Interviewer: The target is a bacterial winged helix-turn-helix transcriptional regulator.

Target sequence: MNKFDILGNYNTQIEDSIETCIKNVGFSYNEFALFYTLYFSDDGKCTQKQVSDEWFLPKQTVFNICKEYREKGWIELAQSSKDKRERIVCLTSLGKTQVEPAMVKFIKINESAFSKFGEKKSARLFALLDEFSDIYKKQVDNMSPQ

Starting binder: SRAAVERLLAEARKRVQRLALMAVQFTRYAKKQGANKDVDEETKERLRESAEAFRRRVRELAERVEELARRLLRELE

Predicted complex (target, then binder):
Amino acid sequence: MNKFDILGNYNTQIEDSIETCIKNVGFSYNEFALFYTLYFSDDGKCTQKQVSDEWFLPKQTVFNICKEYREKGWIELAQSSKDKRERIVCLTSLGKTQVEPAMVKFIKINESAFSKFGEKKSARLFALLDEFSDIYKKQVDNMSPQ
Amino acid sequence: SRAAVERLLAEARKRVQRLALMAVQFTRYAKKQGANKDVDEETKERLRESAEAFRRRVRELAERVEELARRLLRELE
Repeated sequence: MNKFDILGNYNTQIEDSIETCIKNVGFSYNEFALFYTLYFSDDGKCTQKQVSDEWFLPKQTVFNICKEYREKGWIELAQSSKDKRERIVCLTSLGKTQVEPAMVKFIKINESAFSKFGEKKSARLFALLDEFSDIYKKQVDNMSPQ
Repeated sequence: SRAAVERLLAEARKRVQRLALMAVQFTRYAKKQGANKDVDEETKERLRESAEAFRRRVRELAERVEELARRLLRELE
């Protein structure tokens, strides 16, 4: 198994664990995209375009999720006074109450993992990845074109 | 077959979604480091550029997956 296969295996294991975490907090991936964006915004607001752009989701997918959760009373939709084609999404008090336990749990697991790993080990890991990424990029950039 | 193509497209889309989550988290990390007084300006710039480059690569992959989906499903009709 070459070294890039080893890297790929660890990346896949981490991705699988993240997916399991999202499932365990009770949201689909598309729901998580919406509520993560809203919860970590400064004022509990975002646009449908922001969710679509940041999470690479079709606009119709974002529209459908917003319609569902507006009907449940978790979000409100408003039109931007500056751009009437832009839909502003806002968490309601009910929505925040419903969403917050999941977002807090997700963040705590991520932070706990790095806390248990340690600040020094995390810094070393990121520094080593940064160094290797630079070395590999230079090797690729120095290839002779065919 | 149509069923096999649809399954492969669903798996590709799921992969894009996992990469999108990583890009969002990396962007958030880069922003936190940009506000960190203990991080030098060169490191802040490198992190910002890396997060932007990663987002760009994920966007390109997402677009290619959807283009392929349109072509394959049209050809099966």

Designer: All structures and binding changes here are computed by a prediction model rather than measured.

Interviewer: The first variant changes the binder's Gln25 to Tyr and Arg55 to Thr. Gln25 grazes the target's Tyr36, Phe106 and Asn110; Arg55 grazes its Asp53, Glu54 and Phe56. Is my colleague right to expect weaker binding?

Designer: Yes, predicted binding is far weaker, with no reliable placement of the binder. Tyrosine may be too bulky, or threonine too short, but their effects can't be separated. The starting design remains the current lead.

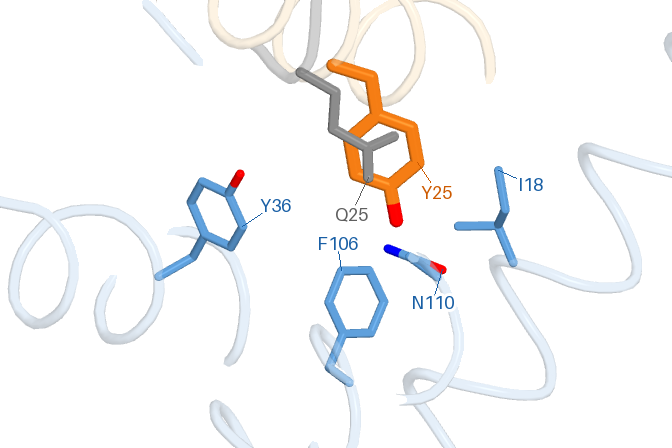
Gln25 to Tyr near the target's Ile18, Tyr36, Phe106 and Asn110, with the old side chain gray, the new orange and target residues blue. Here and below, any dashes link polar atoms that lie close in one sampled model; the discussion ignores those that don't recur across predictions.

Interviewer: The binder's Met22, in its first helix, brushes the target's Glu15. Is Met22 to Ile predicted to be enhancing, neutral or detrimental?

Designer: Neutral, so it isn't kept. Isoleucine makes no lasting contact, suggesting that little depends on that light touch.

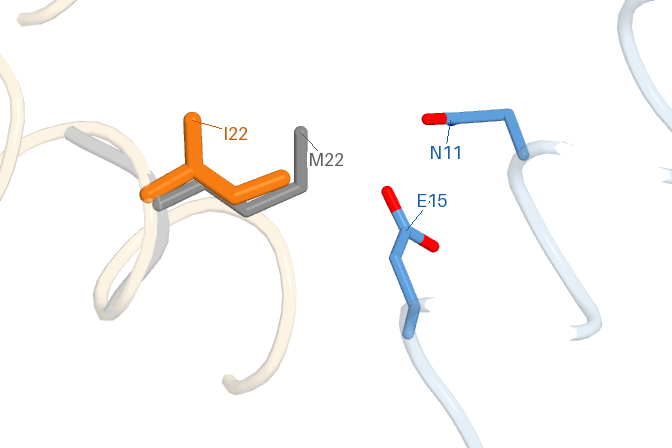
Met22 to Ile beside the target's Asn11 and Glu15.

Interviewer: The binder's Gln17 rests against the target's Tyr29, with a backbone hydrogen bond to it. Does Gln17 to Gly loosen the modelled hold?

Designer: Yes, the predicted hold is reduced. The hydrogen bond survives and the binder's Lys14 gains a salt bridge to the target's Glu19, but the packing disappears. Losing that surface probably hurts, and glycine may also destabilise the helix.

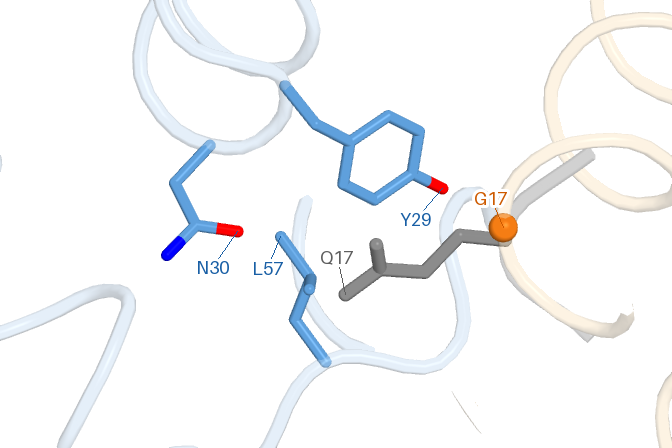
Gln17 to Gly near the target's Tyr29, Asn30 and Leu57.

Interviewer: The binder's Arg15 and Arg46 form salt bridges with the target's Glu15 and Asp130, respectively. With Arg15 to Leu and Arg46 to Gln, is predicted binding tighter than the current lead's?

Designer: No, it is weaker, and the binder's position becomes uncertain. Removing positive charges that face acidic residues is a plausible cause, though either mutation could be responsible.

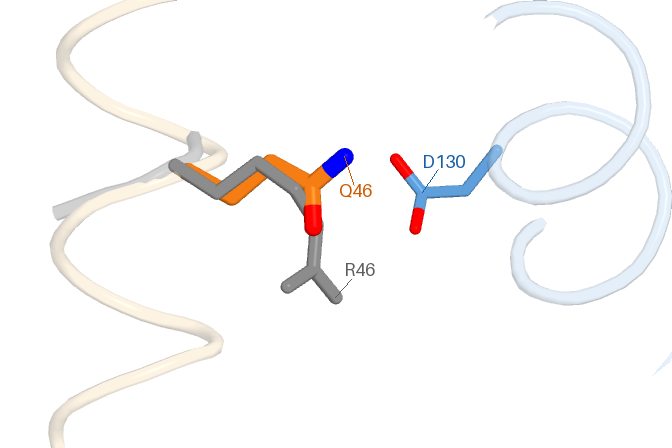
Arg46 to Gln near the target's Asp130, overlaid on the earlier design's pose.

Interviewer: Take Arg15 to Phe with Arg59 to Leu. Besides the bridge at 15, this affects the second helix, where the binder's Arg59 lies against the target's Phe56. Would you expect a destabilised complex?

Designer: Yes, it is likely destabilised, with no dependable binding arrangement. Both variants lacking Arg15 fare worse, hinting that its charge helps, but each carries another mutation. Neither is kept.

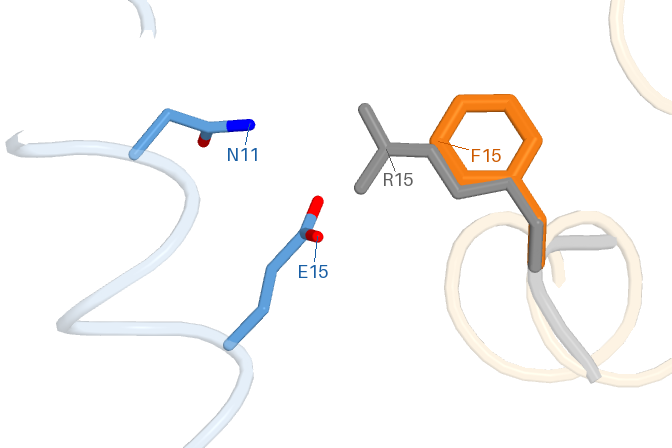
Arg15 to Phe near the target's Asn11 and Glu15, overlaid on the earlier design's pose.

Interviewer: The binder's Arg28 leans on the target's Phe40. My colleague expects Arg28 to His to bind more poorly. Do you agree?

Designer: No, it is predicted to bind more strongly and becomes the current lead. Histidine still meets Phe40; a compact, mostly uncharged ring may suit this aromatic patch better than a long, charged chain.

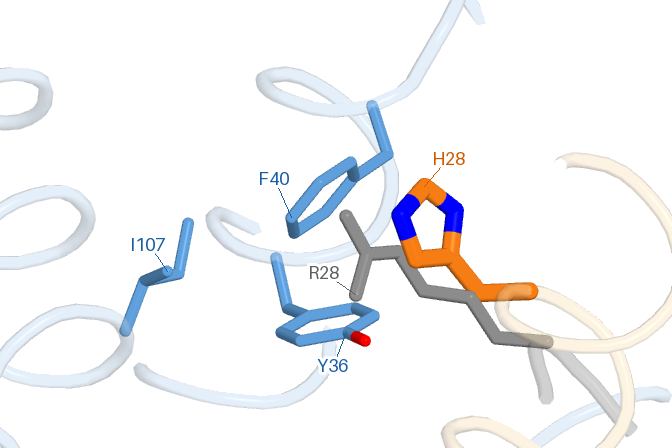
Arg28 to His among the target's Tyr36, Phe40 and Ile107.

Interviewer: How would you classify the predicted effect of Gln25 to Met? The glutamine only skims the target's Tyr36, Phe106 and Asn110.

Designer: Enhancing, so Met25 joins His28 in the current lead. It settles against the target's Phe106, although the binder's Arg15 loses its bridge. A flexible, nonpolar chain probably fits this spot better than a polar amide.

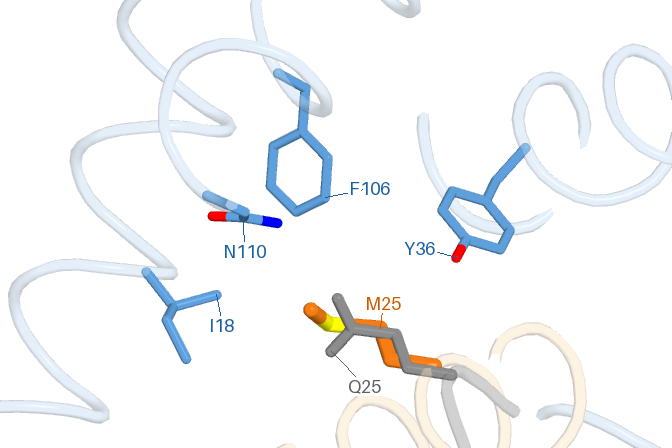
Gln25 to Met among the target's Ile18, Tyr36, Phe106 and Asn110.

Interviewer: The binder's His28 now contacts the target's Tyr36 and Phe40. Does His28 to Asn reduce the predicted hold?

Designer: No, it is about the same, and histidine stays. Asparagine touches Phe40 and hydrogen-bonds to Tyr36, while the binder's Arg15 bridge returns. Compactness may matter more here than having a ring.

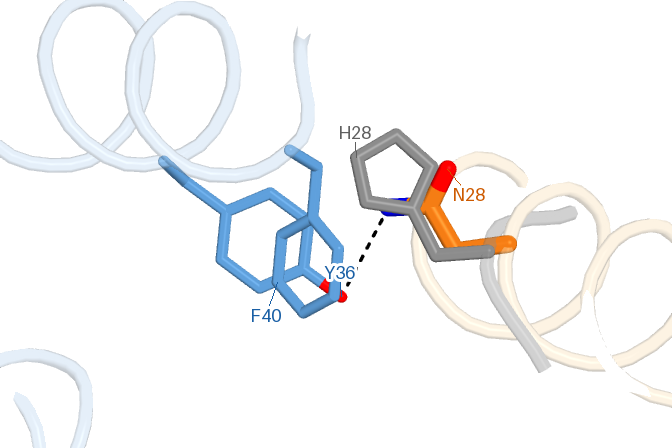
His28 to Asn beside the target's Tyr36 and Phe40.

Interviewer: The binder's Lys14 grazes the target's Glu19, and Gln17 lies on its Tyr29. Do Lys14 to Arg and Gln17 to Arg tighten modelled binding?

Designer: No, it is essentially unchanged, and neither is kept. Arg14 merely brushes the target's Asp16, while Arg17 reproduces glutamine's packing and backbone bond, so the interface seems to gain little.

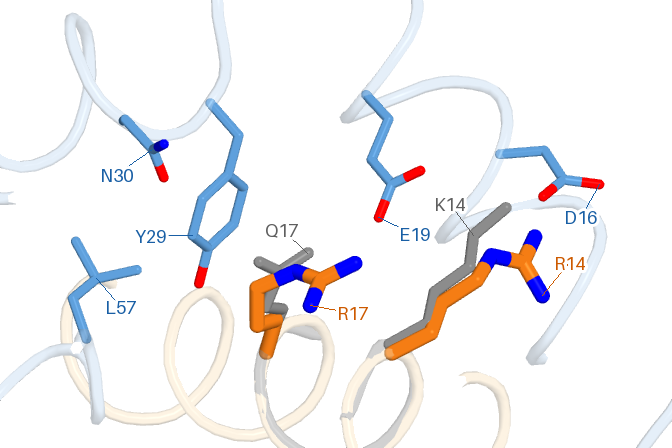
Lys14 to Arg and Gln17 to Arg near the target's Asp16, Glu19, Tyr29, Asn30 and Leu57.

Interviewer: In the binder's second helix, Val58 sits against the target's Phe56. Would you expect Val58 to Thr to destabilise the complex?

Designer: No, stability likely stays the same, and valine remains. Threonine keeps the contact, presumably because it has nearly the same branched shape.

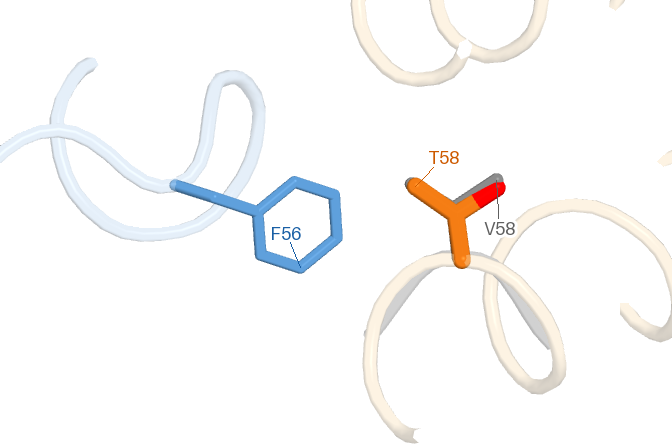
Val58 to Thr against the target's Phe56.

Interviewer: Consider Gln17 to Arg with Met22 to Leu. The glutamine contacts the target's Tyr29, and the methionine now rests on its Ile18. Is my colleague's forecast of poorer binding borne out?

Designer: No, predicted binding is comparable, so the current lead stands. Arg17 preserves the Tyr29 contacts, Leu22 skims the target's Glu15 and Ile18, and the binder's Lys31 bridges to the target's Asp42. Both mutated positions appear fairly tolerant.

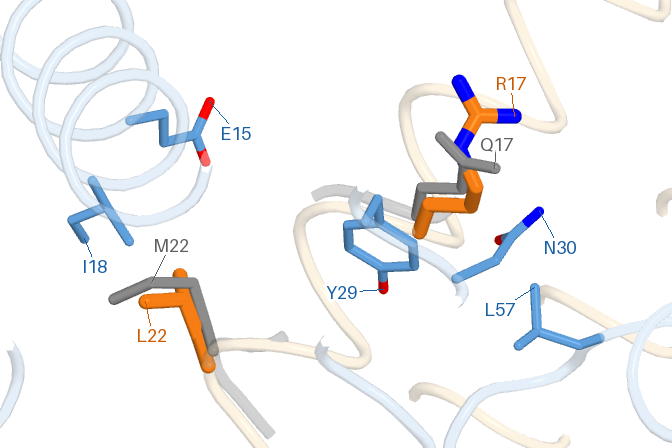
Gln17 to Arg and Met22 to Leu near the target's Glu15, Ile18, Tyr29, Asn30 and Leu57.

Interviewer: The binder's Ala35 has no consistent target contact. Is Ala35 to Lys enhancing, neutral or detrimental in the predictions?

Designer: Neutral, and not adopted. The binder's Arg15 bridge reappears, but the lysine only grazes the target's Asp42, probably too loosely for the opposite charges to help.

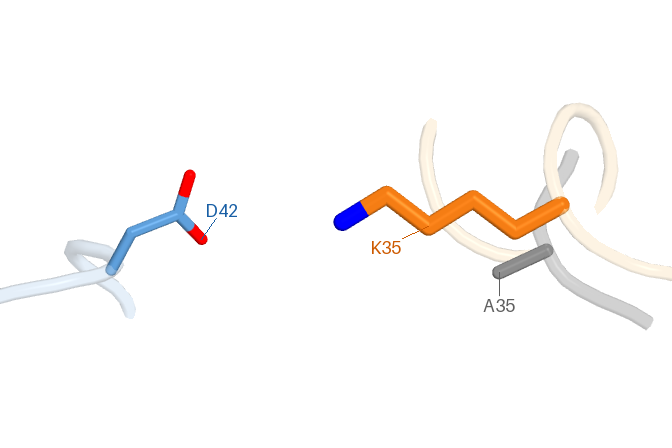
Ala35 to Lys near the target's Asp42.

Interviewer: The binder's Arg18 bridges to the target's Glu15, Asp16 and Glu19, while Leu21 nestles against its Ile22, Phe32 and Trp55. Do Arg18 to Trp and Leu21 to Ile lessen the predicted hold?

Designer: Yes, the modelled hold is reduced. Trp18 lies on Glu15 without any salt bridge, and Ile21 keeps Trp55 but trades Ile22 and Phe32 for the target's Tyr29. The binder's Gln17 loses its backbone bond, though Arg15 regains its bridge. Lost charge pairing, altered hydrophobic fit or both could explain the drop.

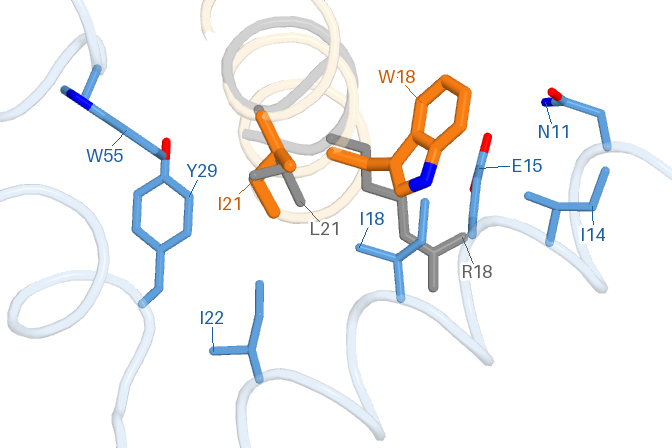
Arg18 to Trp and Leu21 to Ile among the target's Glu15, Ile18, Ile22, Tyr29 and Trp55.

Interviewer: The binder's Ala20 tucks against the target's Trp55 and Phe56. Is Ala20 to Val predicted to bind more tightly?

Designer: No, about equally, so alanine stays. Valine touches the same rings, but the binder's Val24 and Val58 lose contact with the target's Glu54 and Phe56, respectively. The extra bulk may simply redistribute the packing.

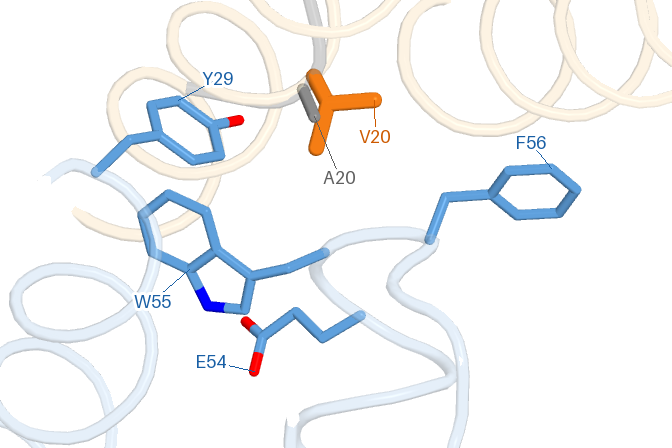
Ala20 to Val near the target's Tyr29, Glu54, Trp55 and Phe56.

Interviewer: Would you expect Gln17 to Trp, where the binder packs and hydrogen-bonds to the target's Tyr29, to destabilise the complex?

Designer: Yes, it is likely destabilised. Tryptophan keeps those contacts, reaches the target's Leu57 and hydrogen-bonds to its Phe56 backbone; the binder's His28 also bonds to the target's Tyr36. These added contacts don't explain the decline, though the large ring might fit awkwardly.

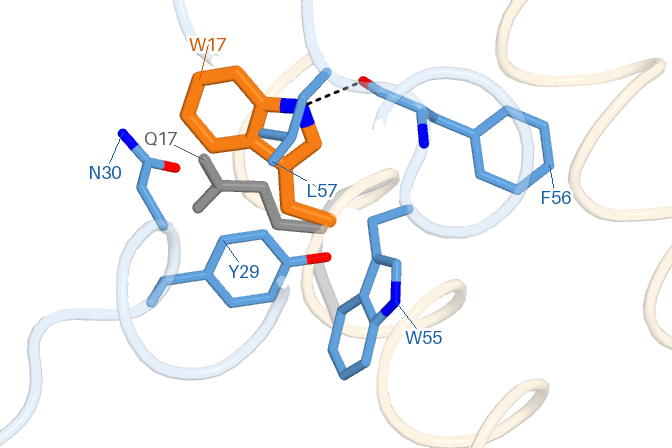
Gln17 to Trp near the target's Tyr29, Trp55, Phe56 and Leu57.

Interviewer: What about Lys14 to Arg alone, where the lysine brushes the target's Glu19? My colleague predicts poorer binding.

Designer: Predicted binding is comparable, and lysine remains. Arginine finds no stable partner, suggesting this position contributes little in the current lead.

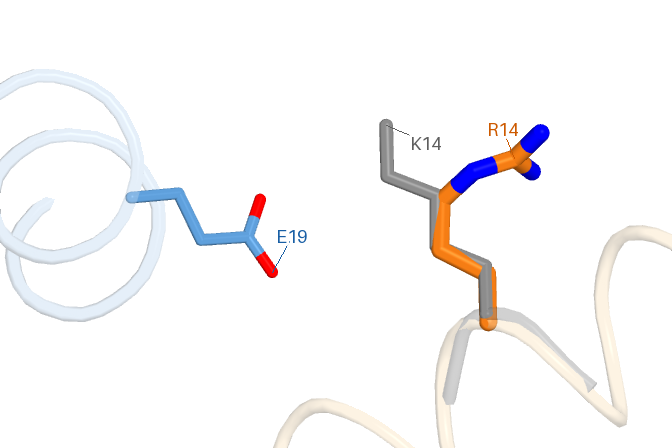
Lys14 to Arg near the target's Glu19.

Interviewer: Classify the predicted effect of Gln17 to His, again replacing the glutamine that packs and bonds to the target's Tyr29.

Designer: Neutral, so glutamine stays. Histidine retains those contacts, touches the target's Phe56 and hydrogen-bonds to its backbone. Since tryptophan makes that bond too, it seems to guarantee no gain; a moderate size or slender shape may matter more.

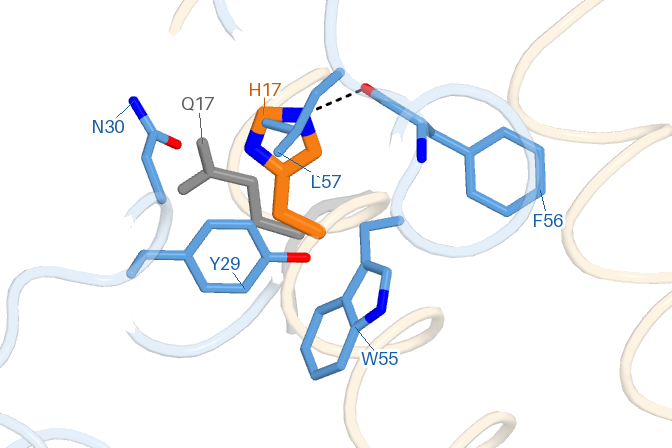
Gln17 to His near the target's Tyr29, Trp55, Phe56 and Leu57.

Interviewer: The binder's Val24 sits against the target's Tyr36, Glu54 and Trp55, and His28 against its Tyr36 and Phe40. Do Val24 to Tyr and His28 to Asn reduce the modelled hold?

Designer: Yes, greatly, and no credible bound arrangement emerges. Because Asn28 alone is tolerated, Tyr24 is the likely cause, probably crowding a space suited to valine.

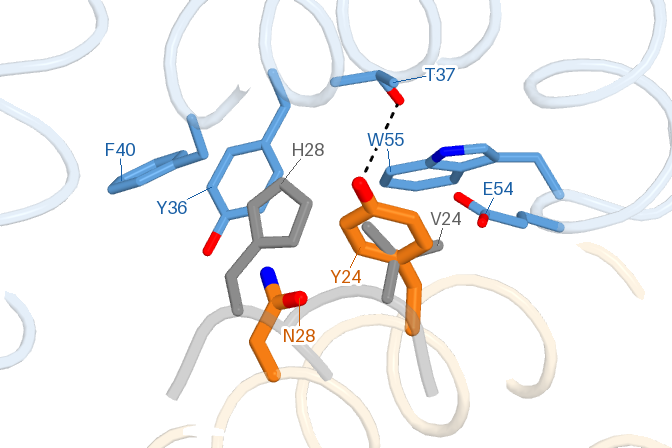
Val24 to Tyr and His28 to Asn among the target's Tyr36, Phe40, Glu54 and Trp55.

Interviewer: The binder's Thr27 makes no lasting contact, and Arg55 just brushes the target's Phe56. Do Thr27 to Lys and Arg55 to Phe give tighter predicted binding?

Designer: Yes, it is tighter, and both enter the current lead. Lys27 forms a salt bridge with the target's Glu54, while Phe55 lies against its Glu54 and Phe56. The binder's Arg15 and Lys31 also bridge to the target's Glu15 and Asp42. Charge pairing and aromatic packing may both help, but neither mutation is tested alone.

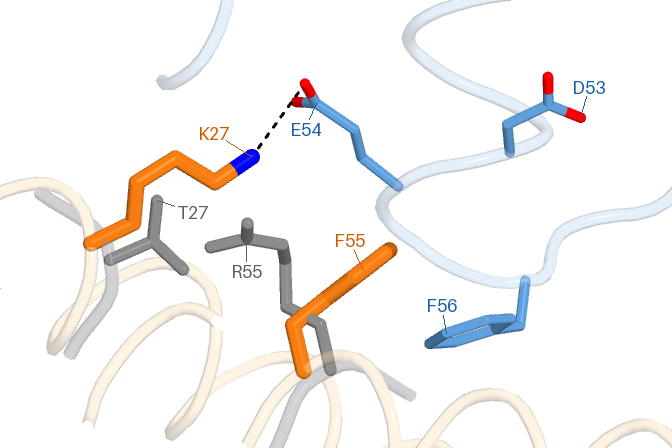
Thr27 to Lys and Arg55 to Phe near the target's Asp53, Glu54 and Phe56.

Interviewer: Which design is best overall?

Designer: That one, carrying Gln25 to Met, Thr27 to Lys, Arg28 to His and Arg55 to Phe. Its interface is confidently modelled, and predicted binding is far better than at the start.

Final binder: SRAAVERLLAEARKRVQRLALMAVMFKHYAKKQGANKDVDEETKERLRESAEAFFRRVRELAERVEELARRLLRELE

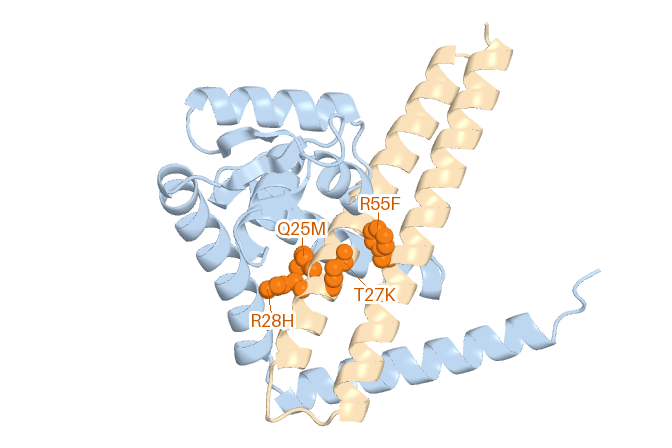
The final complex, with the target pale blue, the binder pale orange and side chains differing from the start as orange spheres.

Interviewer: What does this target want from a binder?

Designer: The predictions favor a snug, largely nonpolar face on the first helix. The binder's Ala20, Leu21 and Val24 gather around the target's Trp55, flexible Met25 meets its Phe106, and compact histidine or asparagine at 28 meets its Tyr36 and Phe40. Binder position 17 suits glutamine, histidine or arginine against the target's Tyr29. From the second helix, Phe55, Val58 and Arg59 surround the target's Phe56.

Around that core, the predictions favor positive charges: the binder's Arg15 and Arg18 toward the target's Glu15, Asp16 and Glu19 patch, and Lys27 toward its Glu54, though that evidence comes from paired mutations. They argue against glycine or tryptophan at binder position 17, a large ring at 24 and, less certainly, stripping away those arginines.